Side-chain swaps in a minibinder against RNA pyrophosphohydrolase

The target is RNA pyrophosphohydrolase, with the sequence MERTIDPLTLPYRPCVGIVLINREGLIFAGQRIDSPVPAWQMPQGGIDEGEKPREAALRELWEETGIPAERVEFVAKAPDWVTYDLPPELLGRVWGGKYRGQRQKWFLYRYLGTDEEVGIGTDHAEFSCWRWIGAEEMVAAIVPFKRAVYEEVVATFRPHLA

The starting binder has the sequence DDDDDDDDEGGTPSERRRRRVRRLYNKTESAFNDFSDRIIDIHYVLKERAHDPIGKAEFGIFMPLLEVYKKFRAAVMKILEKILAAAEQ

Folding the sequences together gives this model.
């Protein structure tokens, strides 16, 4: 009986996010396939048990865009995890009640392939279409509740972005 | 992908069965967590739309459905826990 029942002491669910840039420093943005409104975002997803964050980032990138690891170059990783908390009404109702929110480790990769090699129609498709866009446009396009996270991510990687 | 031939990790038949059930458990939990990520997105979209009577009604319908989902997930995972416990005997 050492487990606390206070929801605010629950851990964060570990996730990764990927900033993928082209030669010009523009950011890959995908429009989510299952959103009832236009929702543009960068690739992201959970870290599986036993998986290192960088491994998860490359797996999520491949799953969502069809881009294999040999077509990207590691540039940087964010020094800190970025967090968001669940709204109170969702605590205990998602993720099996195990998590208070997400913590996300962000990675910057440069795309080395051609636009024609991008294949978002994977078995794990998350996007219906995609674009290269500027950093300010990416921040403006993300759903409002994620905007603070995206502002922090863009600020972190600013020297490499167009 | 592999069925009973996934024995390349070795062990007794009961140990191999336990590993297969553990994999099923882990994949199922991961799928529920991925779906939860979508639920969170939907919740925020509906919450932002809840400015007028129509939007409030949509949000009001969505919130009770979360309880159905929570119970469904709990029931499925409990079944898998029992199967896993049996495989460990």
């Amino acid at each position: 009986m050492e487990r606390t029942i206070d929801p605010l002491t629950l851990p964060y669910r570990p996730c990764v996010g990927i900033v993928l840039i082209n030669r010009e420093g523009l950011i890959f943005a995908g429009q989510r396939i299952d959103s009832p409104v236009p929702a543009w975002q960068m690739p992201q997803g959970g870290i599986d048990e036993g998986e290192k964050p960088r491994e998860a980032a490359l797996r999520e990138l491949w799953e969502e865009t069809g881009i294999p690891a040999e077509r990207v170059e590691f540039v940087a990783k964010a020094p800190d995890w970025v967090t968001y908390d669940l709204p109170p009404e969702l605590l205990g109702r998602v993720w099996g009640g195990k998590y208070r929110g997400q913590r996300q480790k962000w990675f910057l990769y440069r795309y080395l392939g051609t636009d024609e090699e991008v294949g978002i129609g994977t078995d794990h498709a998350e996007f219906s279409c995609w674009r290269w866009i500027g950093a300010e446009e990416m921040v403006a396009a993300i759903v409002p509740f994620k905007r603070a996270v995206y502002e922090e991510v863009v600020a972190t990687f600013r020297p490499h972005l167009a | 992908d592999d069925d009973d031939d996934d024995d390349d990790e070795g062990g007794t038949p009961s140990e191999r069965r336990r590993r297969r059930v553990r994999r099923l458990y882990n994949k199922t939990e991961s799928a529920f967590n991925d779906f939860s990520d979508r639920i969170i997105d939907i919740h925020y979209v509906l919450k932002e739309r809840a400015h007028d009577p129509i939007g409030k009604a949509e949000f009001g319908i969505f919130m009770p459905l979360l309880e159905v989902y929570k119970k469904f997930r709990a029931a499925v995972m409990k079944i898998l826990e029992k199967i896993l416990a049996a495989a460990e005997q």

All structures and outcomes here are computed predictions, and none is a laboratory measurement.

Incorporating E29Q, I39N and R73L into the starting binder, the first parent, is predicted to reduce affinity sharply. In the parent's first helix, Glu29 forms a salt bridge with target Lys98 and Ile39 rests against target Val94, while Arg73 in the second helix lies against target Trp95 and Gly96. The variant cannot be placed reliably and is dropped. Lost charge and lost nonpolar contact are both plausible causes.

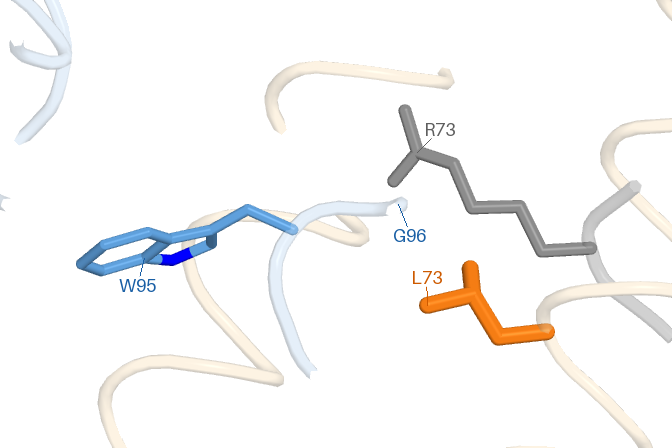
R73L near target Trp95 and Gly96, with the old side chain gray, the new one orange and target residues blue. In every panel, a dashed line is a polar contact in that particular model; a bond that most other predictions lack is treated as absent in the text.

Our calculations indicate that S30A, D34K and H43F, all in the first helix, together favor complex formation. Binder residue 30 only grazes target Asp48 before and after. Asp34 pairs with target Arg13, whereas Lys34 pairs with target Glu60 and Glu126, so the reversed charge finds acidic partners. Phe43 gives up the histidine's hydrogen bond to target Glu89 but stays against Pro87, Glu89 and Leu90, a partly nonpolar surface that plausibly suits it. No single swap can be credited, and all three pass into the new parent.

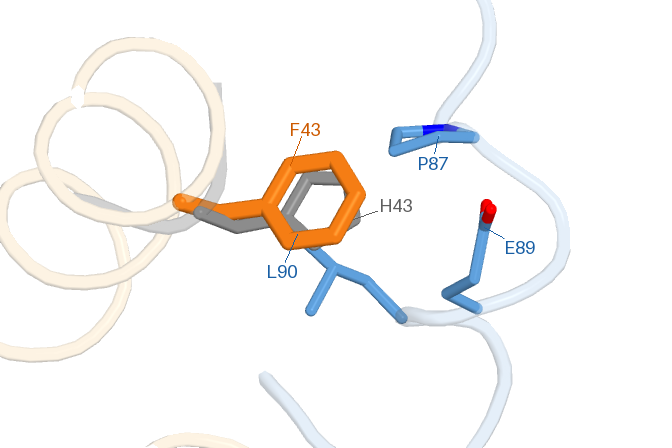
H43F beside target Pro87, Glu89 and Leu90.

The I40P, D41A variant's predicted affinity is far lower than the parent's. Binder Ile40 nestles among target Leu86, Leu90, Val94, Trp95 and Phe145, and Asp41 forms salt bridges with target Arg32 and Lys146. Proline probably distorts the helix, and alanine cannot pair with a charge. No dependable binding arrangement emerges, and the parent stays.

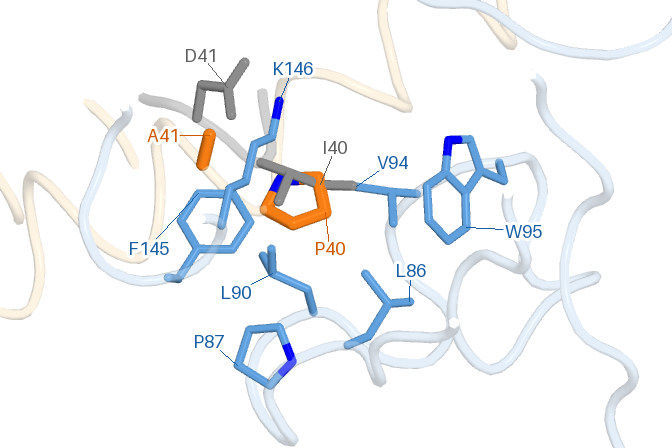
I40P and D41A, overlaid on the parent's pose, with target Leu86, Pro87, Leu90, Val94, Trp95, Phe145 and Lys146.

Introducing F43S, Y44V and R73Y is expected to reduce affinity. Binder Ser43 keeps target Leu90 but loses Pro87 and Glu89, and Val44 keeps target Phe145 but loses Pro87. Tyr73 covers target Trp95 and Gly96 as the arginine does. Replacing neighboring rings with short side chains probably leaves Pro87 uncovered, although the swaps are not tested separately. None is kept.

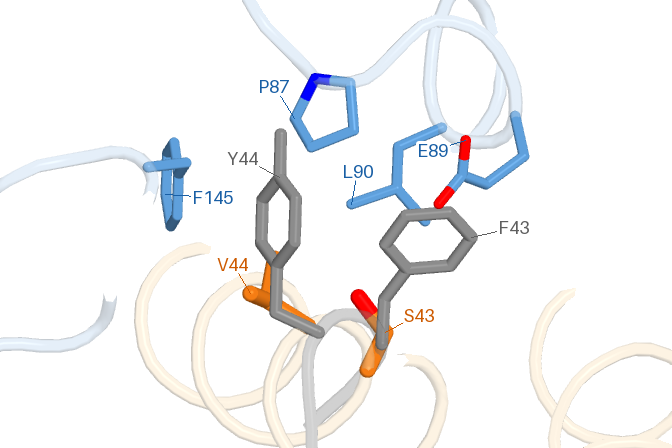
F43S and Y44V with target Pro87, Glu89, Leu90 and Phe145.

By our calculations, N33F, S36W and E48W strongly disfavor complex formation. In the parent's first helix, Asn33 and Ser36 sit against target Trp95, with Ser36 also touching Val94 and hydrogen bonding to the Trp95 backbone. Glu48 merely brushes target Pro144. The variant finds no convincing placement, perhaps because large rings crowd the space beside Trp95, and it is discarded.

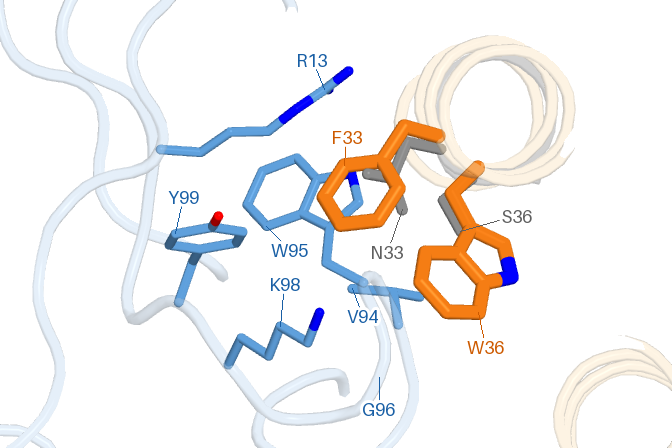
S36W and N33F among target Arg13, Val94, Trp95, Gly96, Lys98 and Tyr99.

The R38K, Y69H variant appears to have about the same computed affinity as the parent. Binder Lys38 preserves the arginine's salt bridge to target Glu126 and loses the one to target Asp34, while remaining near the like charge of target Arg32. In the second helix, His69 loses the tyrosine's faint contact with target Arg93. These differences seem to matter little, and the parent is retained.

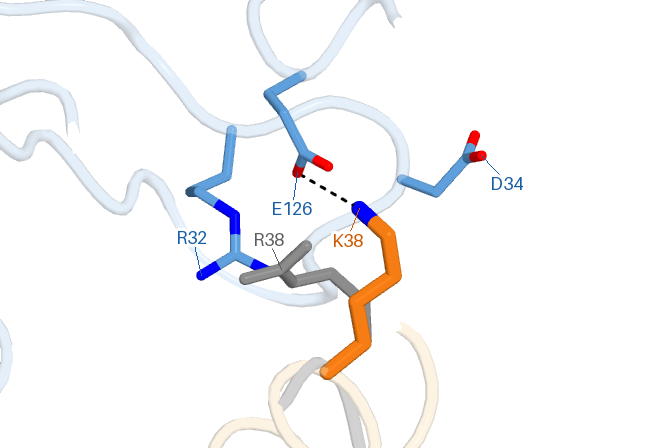
R38K with target Arg32, Asp34 and Glu126.

Incorporating S36E alone is predicted to boost affinity. Like the serine, binder Glu36 lies against target Val94 and Trp95 and hydrogen bonds to the Trp95 backbone. Elsewhere, binder Lys70 gains a hydrogen bond to the backbone of target Gly92, while Ile39 leaves target Val94 and Arg73 leaves target Gly96. The contacts do not clearly explain the gain, though glutamate generally favors a helix more than serine does. This variant becomes the parent.

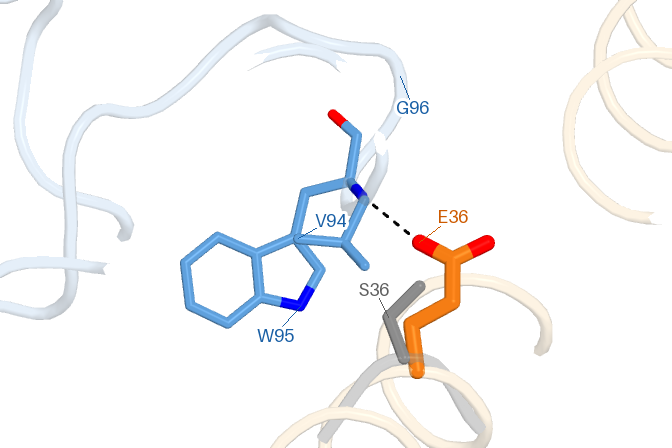
S36E beside target Val94, Trp95 and Gly96.

Our calculations indicate that Y44H with K70L favors complex formation. Binder His44 keeps a ring against target Pro87 and Phe145. Leu70 trades the lysine's hydrogen bond for contact with target Arg93, whose long side chain can accommodate a nonpolar neighbor. Binder Asp41 now also touches target Phe145 and Ile42 replaces Val45 against target Pro36, while Met63 and Leu66 leave Arg93. The fit seems to shift favorably, and both swaps are carried forward with the credit undivided.

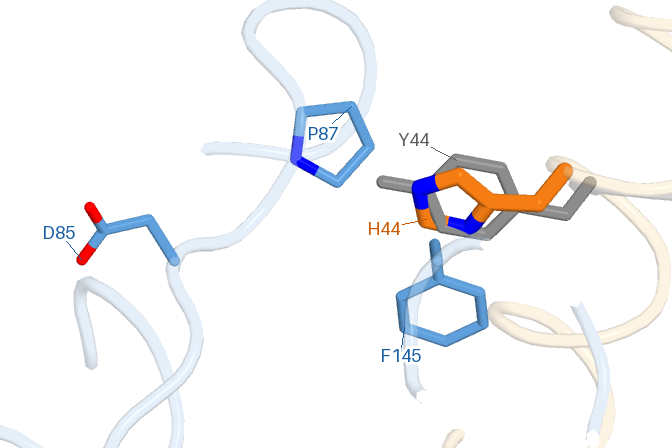
Y44H with target Asp85, Pro87 and Phe145.

Compared with this parent, the E36P, D41Y variant has a much lower modelled affinity. Binder Pro36 still touches target Val94 and Trp95 but loses the hydrogen bond, and binder Asn33 loses its hold on Trp95. Tyr41 spreads over target Arg32, Ser35, Ala39, Val143 and Phe145, at the cost of the salt bridges to Arg32 and Lys146. Broader contact apparently cannot make up for the lost polar pairing or for a proline within the helix. The variant is set aside.

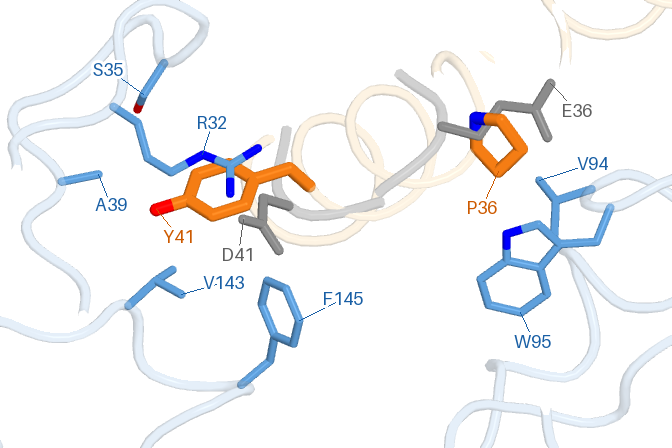
D41Y and E36P with target Arg32, Ser35, Ala39, Val94, Trp95, Val143 and Phe145.

Making G60N, I61A and E67A in the second helix is expected to leave affinity about the same. Binder positions 60 and 61 have no lasting target contact in either form. Ala67 only skims target Arg93, where Glu67 forms a salt bridge, which suggests that this pairing is dispensable. The parent remains.

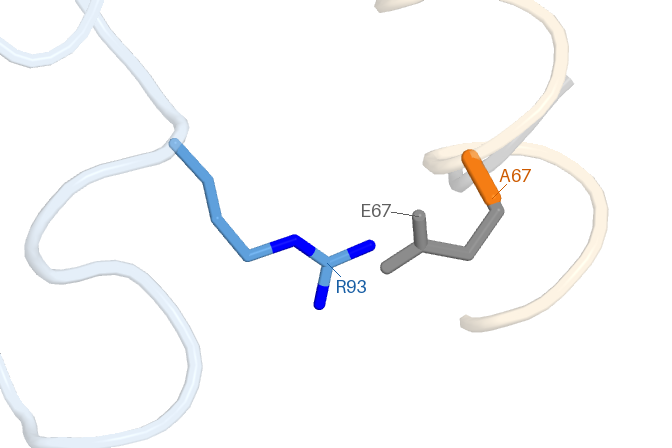
E67A beside target Arg93.

In our calculations, D1N with H51G is roughly neutral toward complex formation. Both are binder loop positions without persistent target contact before or after, which probably explains the tolerance. Binder Lys34 loses its salt bridge to target Glu126 at no evident cost. Neither swap is adopted.

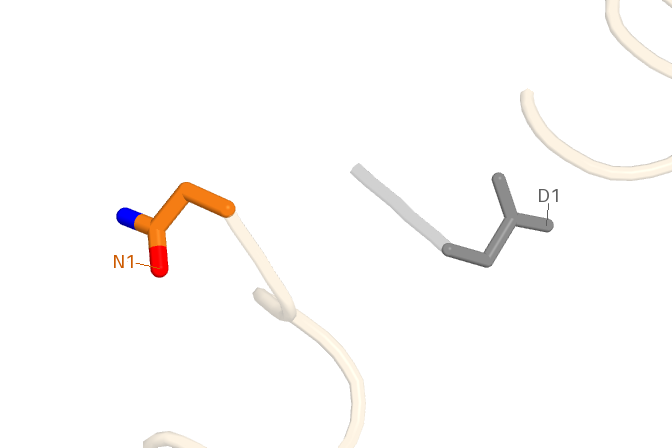
D1N, with the parent overlaid on the variant's pose and no target residue close enough to draw.

The L65G variant's predicted affinity is about equal to the parent's. Neither residue at this position in the binder's second helix holds onto the target, and Lys34 again lets go of target Glu126. Glycine tends to weaken helices, but no penalty shows here. The parent is unchanged.

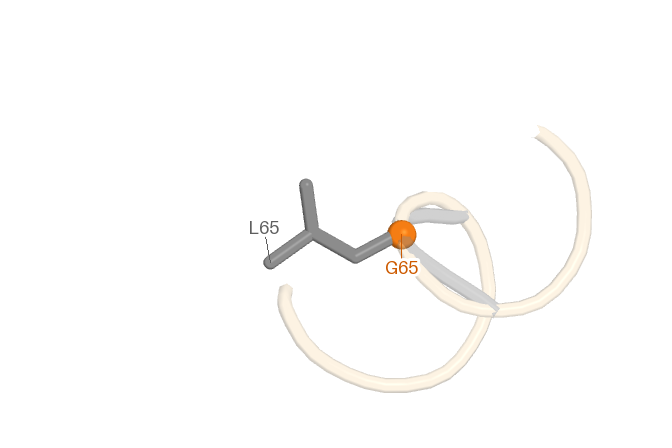
L65G, with no target residue close enough to draw.

Incorporating R49M and L66F is predicted to reduce affinity. In the first helix, Met49 loses the arginine's light touch on target Pro36 and Val37. In the second, Phe66 presses against target Leu90 and Val94, where leucine only brushes Leu90. Binder Val45 also takes over from Ile42 at target Pro36. The added nonpolar contact would ordinarily help, so the contacts leave the decline unexplained. Both swaps are dropped.

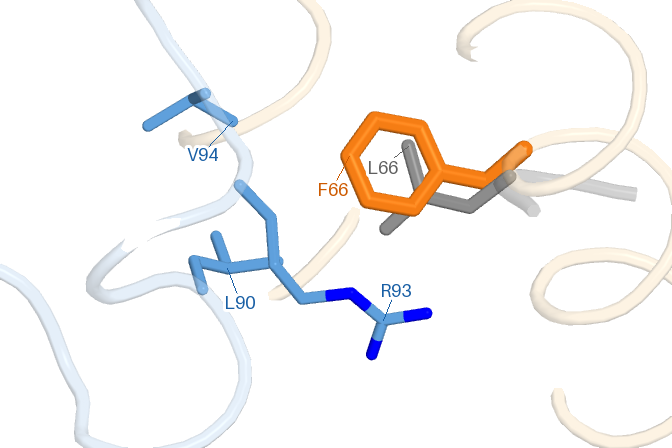
L66F with target Leu90, Arg93 and Val94.

Our calculations find D1N by itself essentially neutral toward complex formation. The binder's first residue makes no sustained target contact with or without its charge. Distant contacts shift, with binder Ile40 moving from target Phe145 to Tyr84 and His44 hydrogen bonding to Tyr84, which may just reflect variation between predictions. The parent stays.

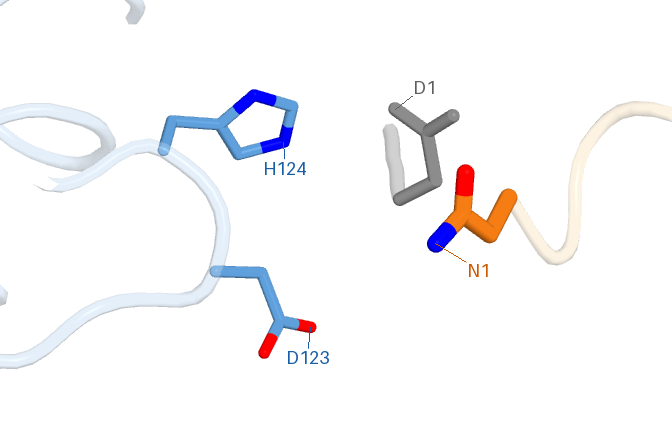
D1N with target Asp123 and His124.

The E36I variant's computed affinity is far below the parent's. Binder Ile36 still meets target Val94 and Trp95, but its side chain cannot hydrogen bond to the Trp95 backbone. Binder Asn33 also loses its backbone hydrogen bond to Trp95, Asn26 its hydrogen bond to target Glu49, and Ile40 its contact with Val94. Since this swap comes alone, it suggests that position 36 needs a polar group, as serine and glutamate provide and proline does not. It is rejected.

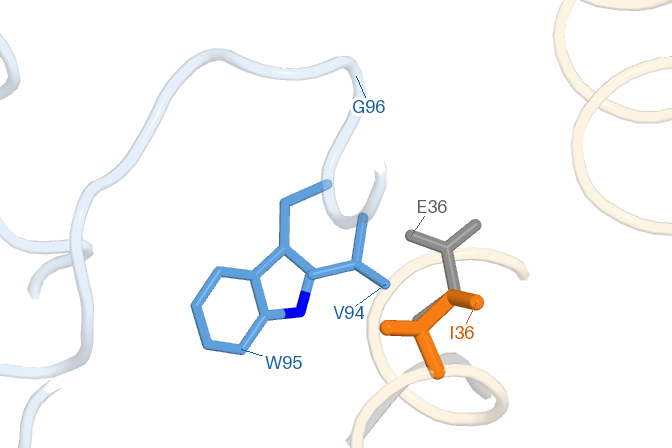
E36I beside target Val94, Trp95 and Gly96.

Combining D1N with R22K is expected to leave affinity about where it is. Neither binder position engages the target consistently before or after, and lysine preserves the positive charge at position 22 in the first helix. The parent is kept.

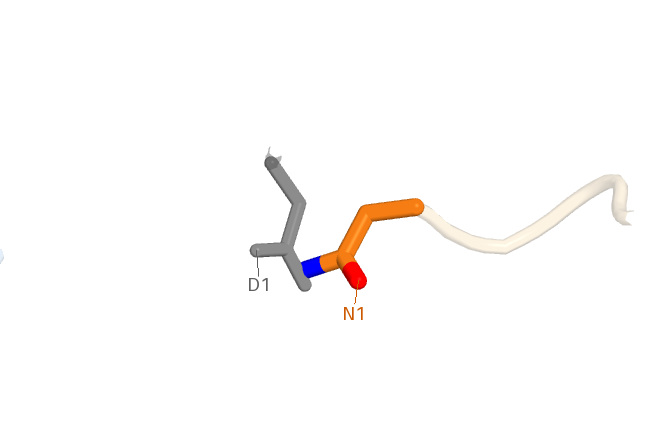
D1N, with the parent superimposed on the variant's pose and no target residue within drawing range.

The best design overall carries S30A, D34K, S36E, H43F, Y44H and K70L. It is predicted to bind far better than the starting binder, through a confidently modelled interface, and its sequence is DDDDDDDDEGGTPSERRRRRVRRLYNKTEAAFNKFEDRIIDIFHVLKERAHDPIGKAEFGIFMPLLEVYLKFRAAVMKILEKILAAAEQ

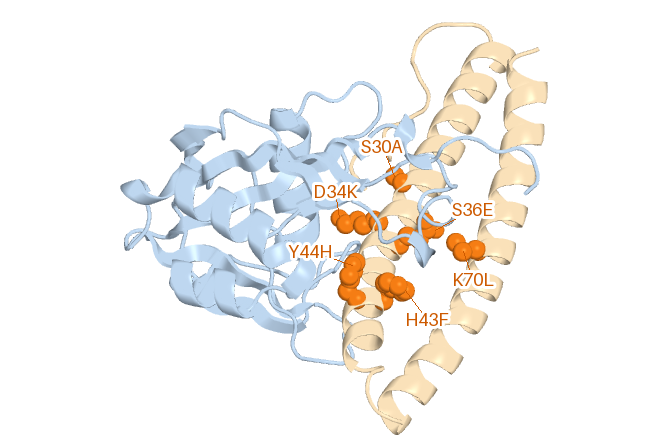
The final complex, with the target pale blue, the binder pale orange and side chains that differ from the start as orange spheres.

The predictions favor a binder whose first helix carries most of the interface. At its center, nonpolar Ile40 fits among target Leu86, Leu90, Val94, Trp95 and Phe145. Rings at binder positions 43 and 44 cover target Pro87, with Phe43 also reaching Leu90 and His44 reaching Phe145. The clearest single-swap evidence is at position 36, where a side chain able to hydrogen bond to the target's Trp95 backbone is preferred, with glutamate ahead of serine and isoleucine far behind.

Around this center, the favored design matches charges: binder Lys34 with target Glu60, Glu63, Glu64 and Glu126, Asp41 with target Arg32 and Lys146, Glu29 with target Lys98, and Asp37, never varied, with target Arg13. The second helix adds Leu70 against target Arg93 and Arg73 against target Trp95, while swaps away from the interface change little. Although the evidence comes from combined swaps, the predictions argue against proline in the first helix, bulky rings at 33 and 36, short side chains at 43 and 44, and removing the charge at 41.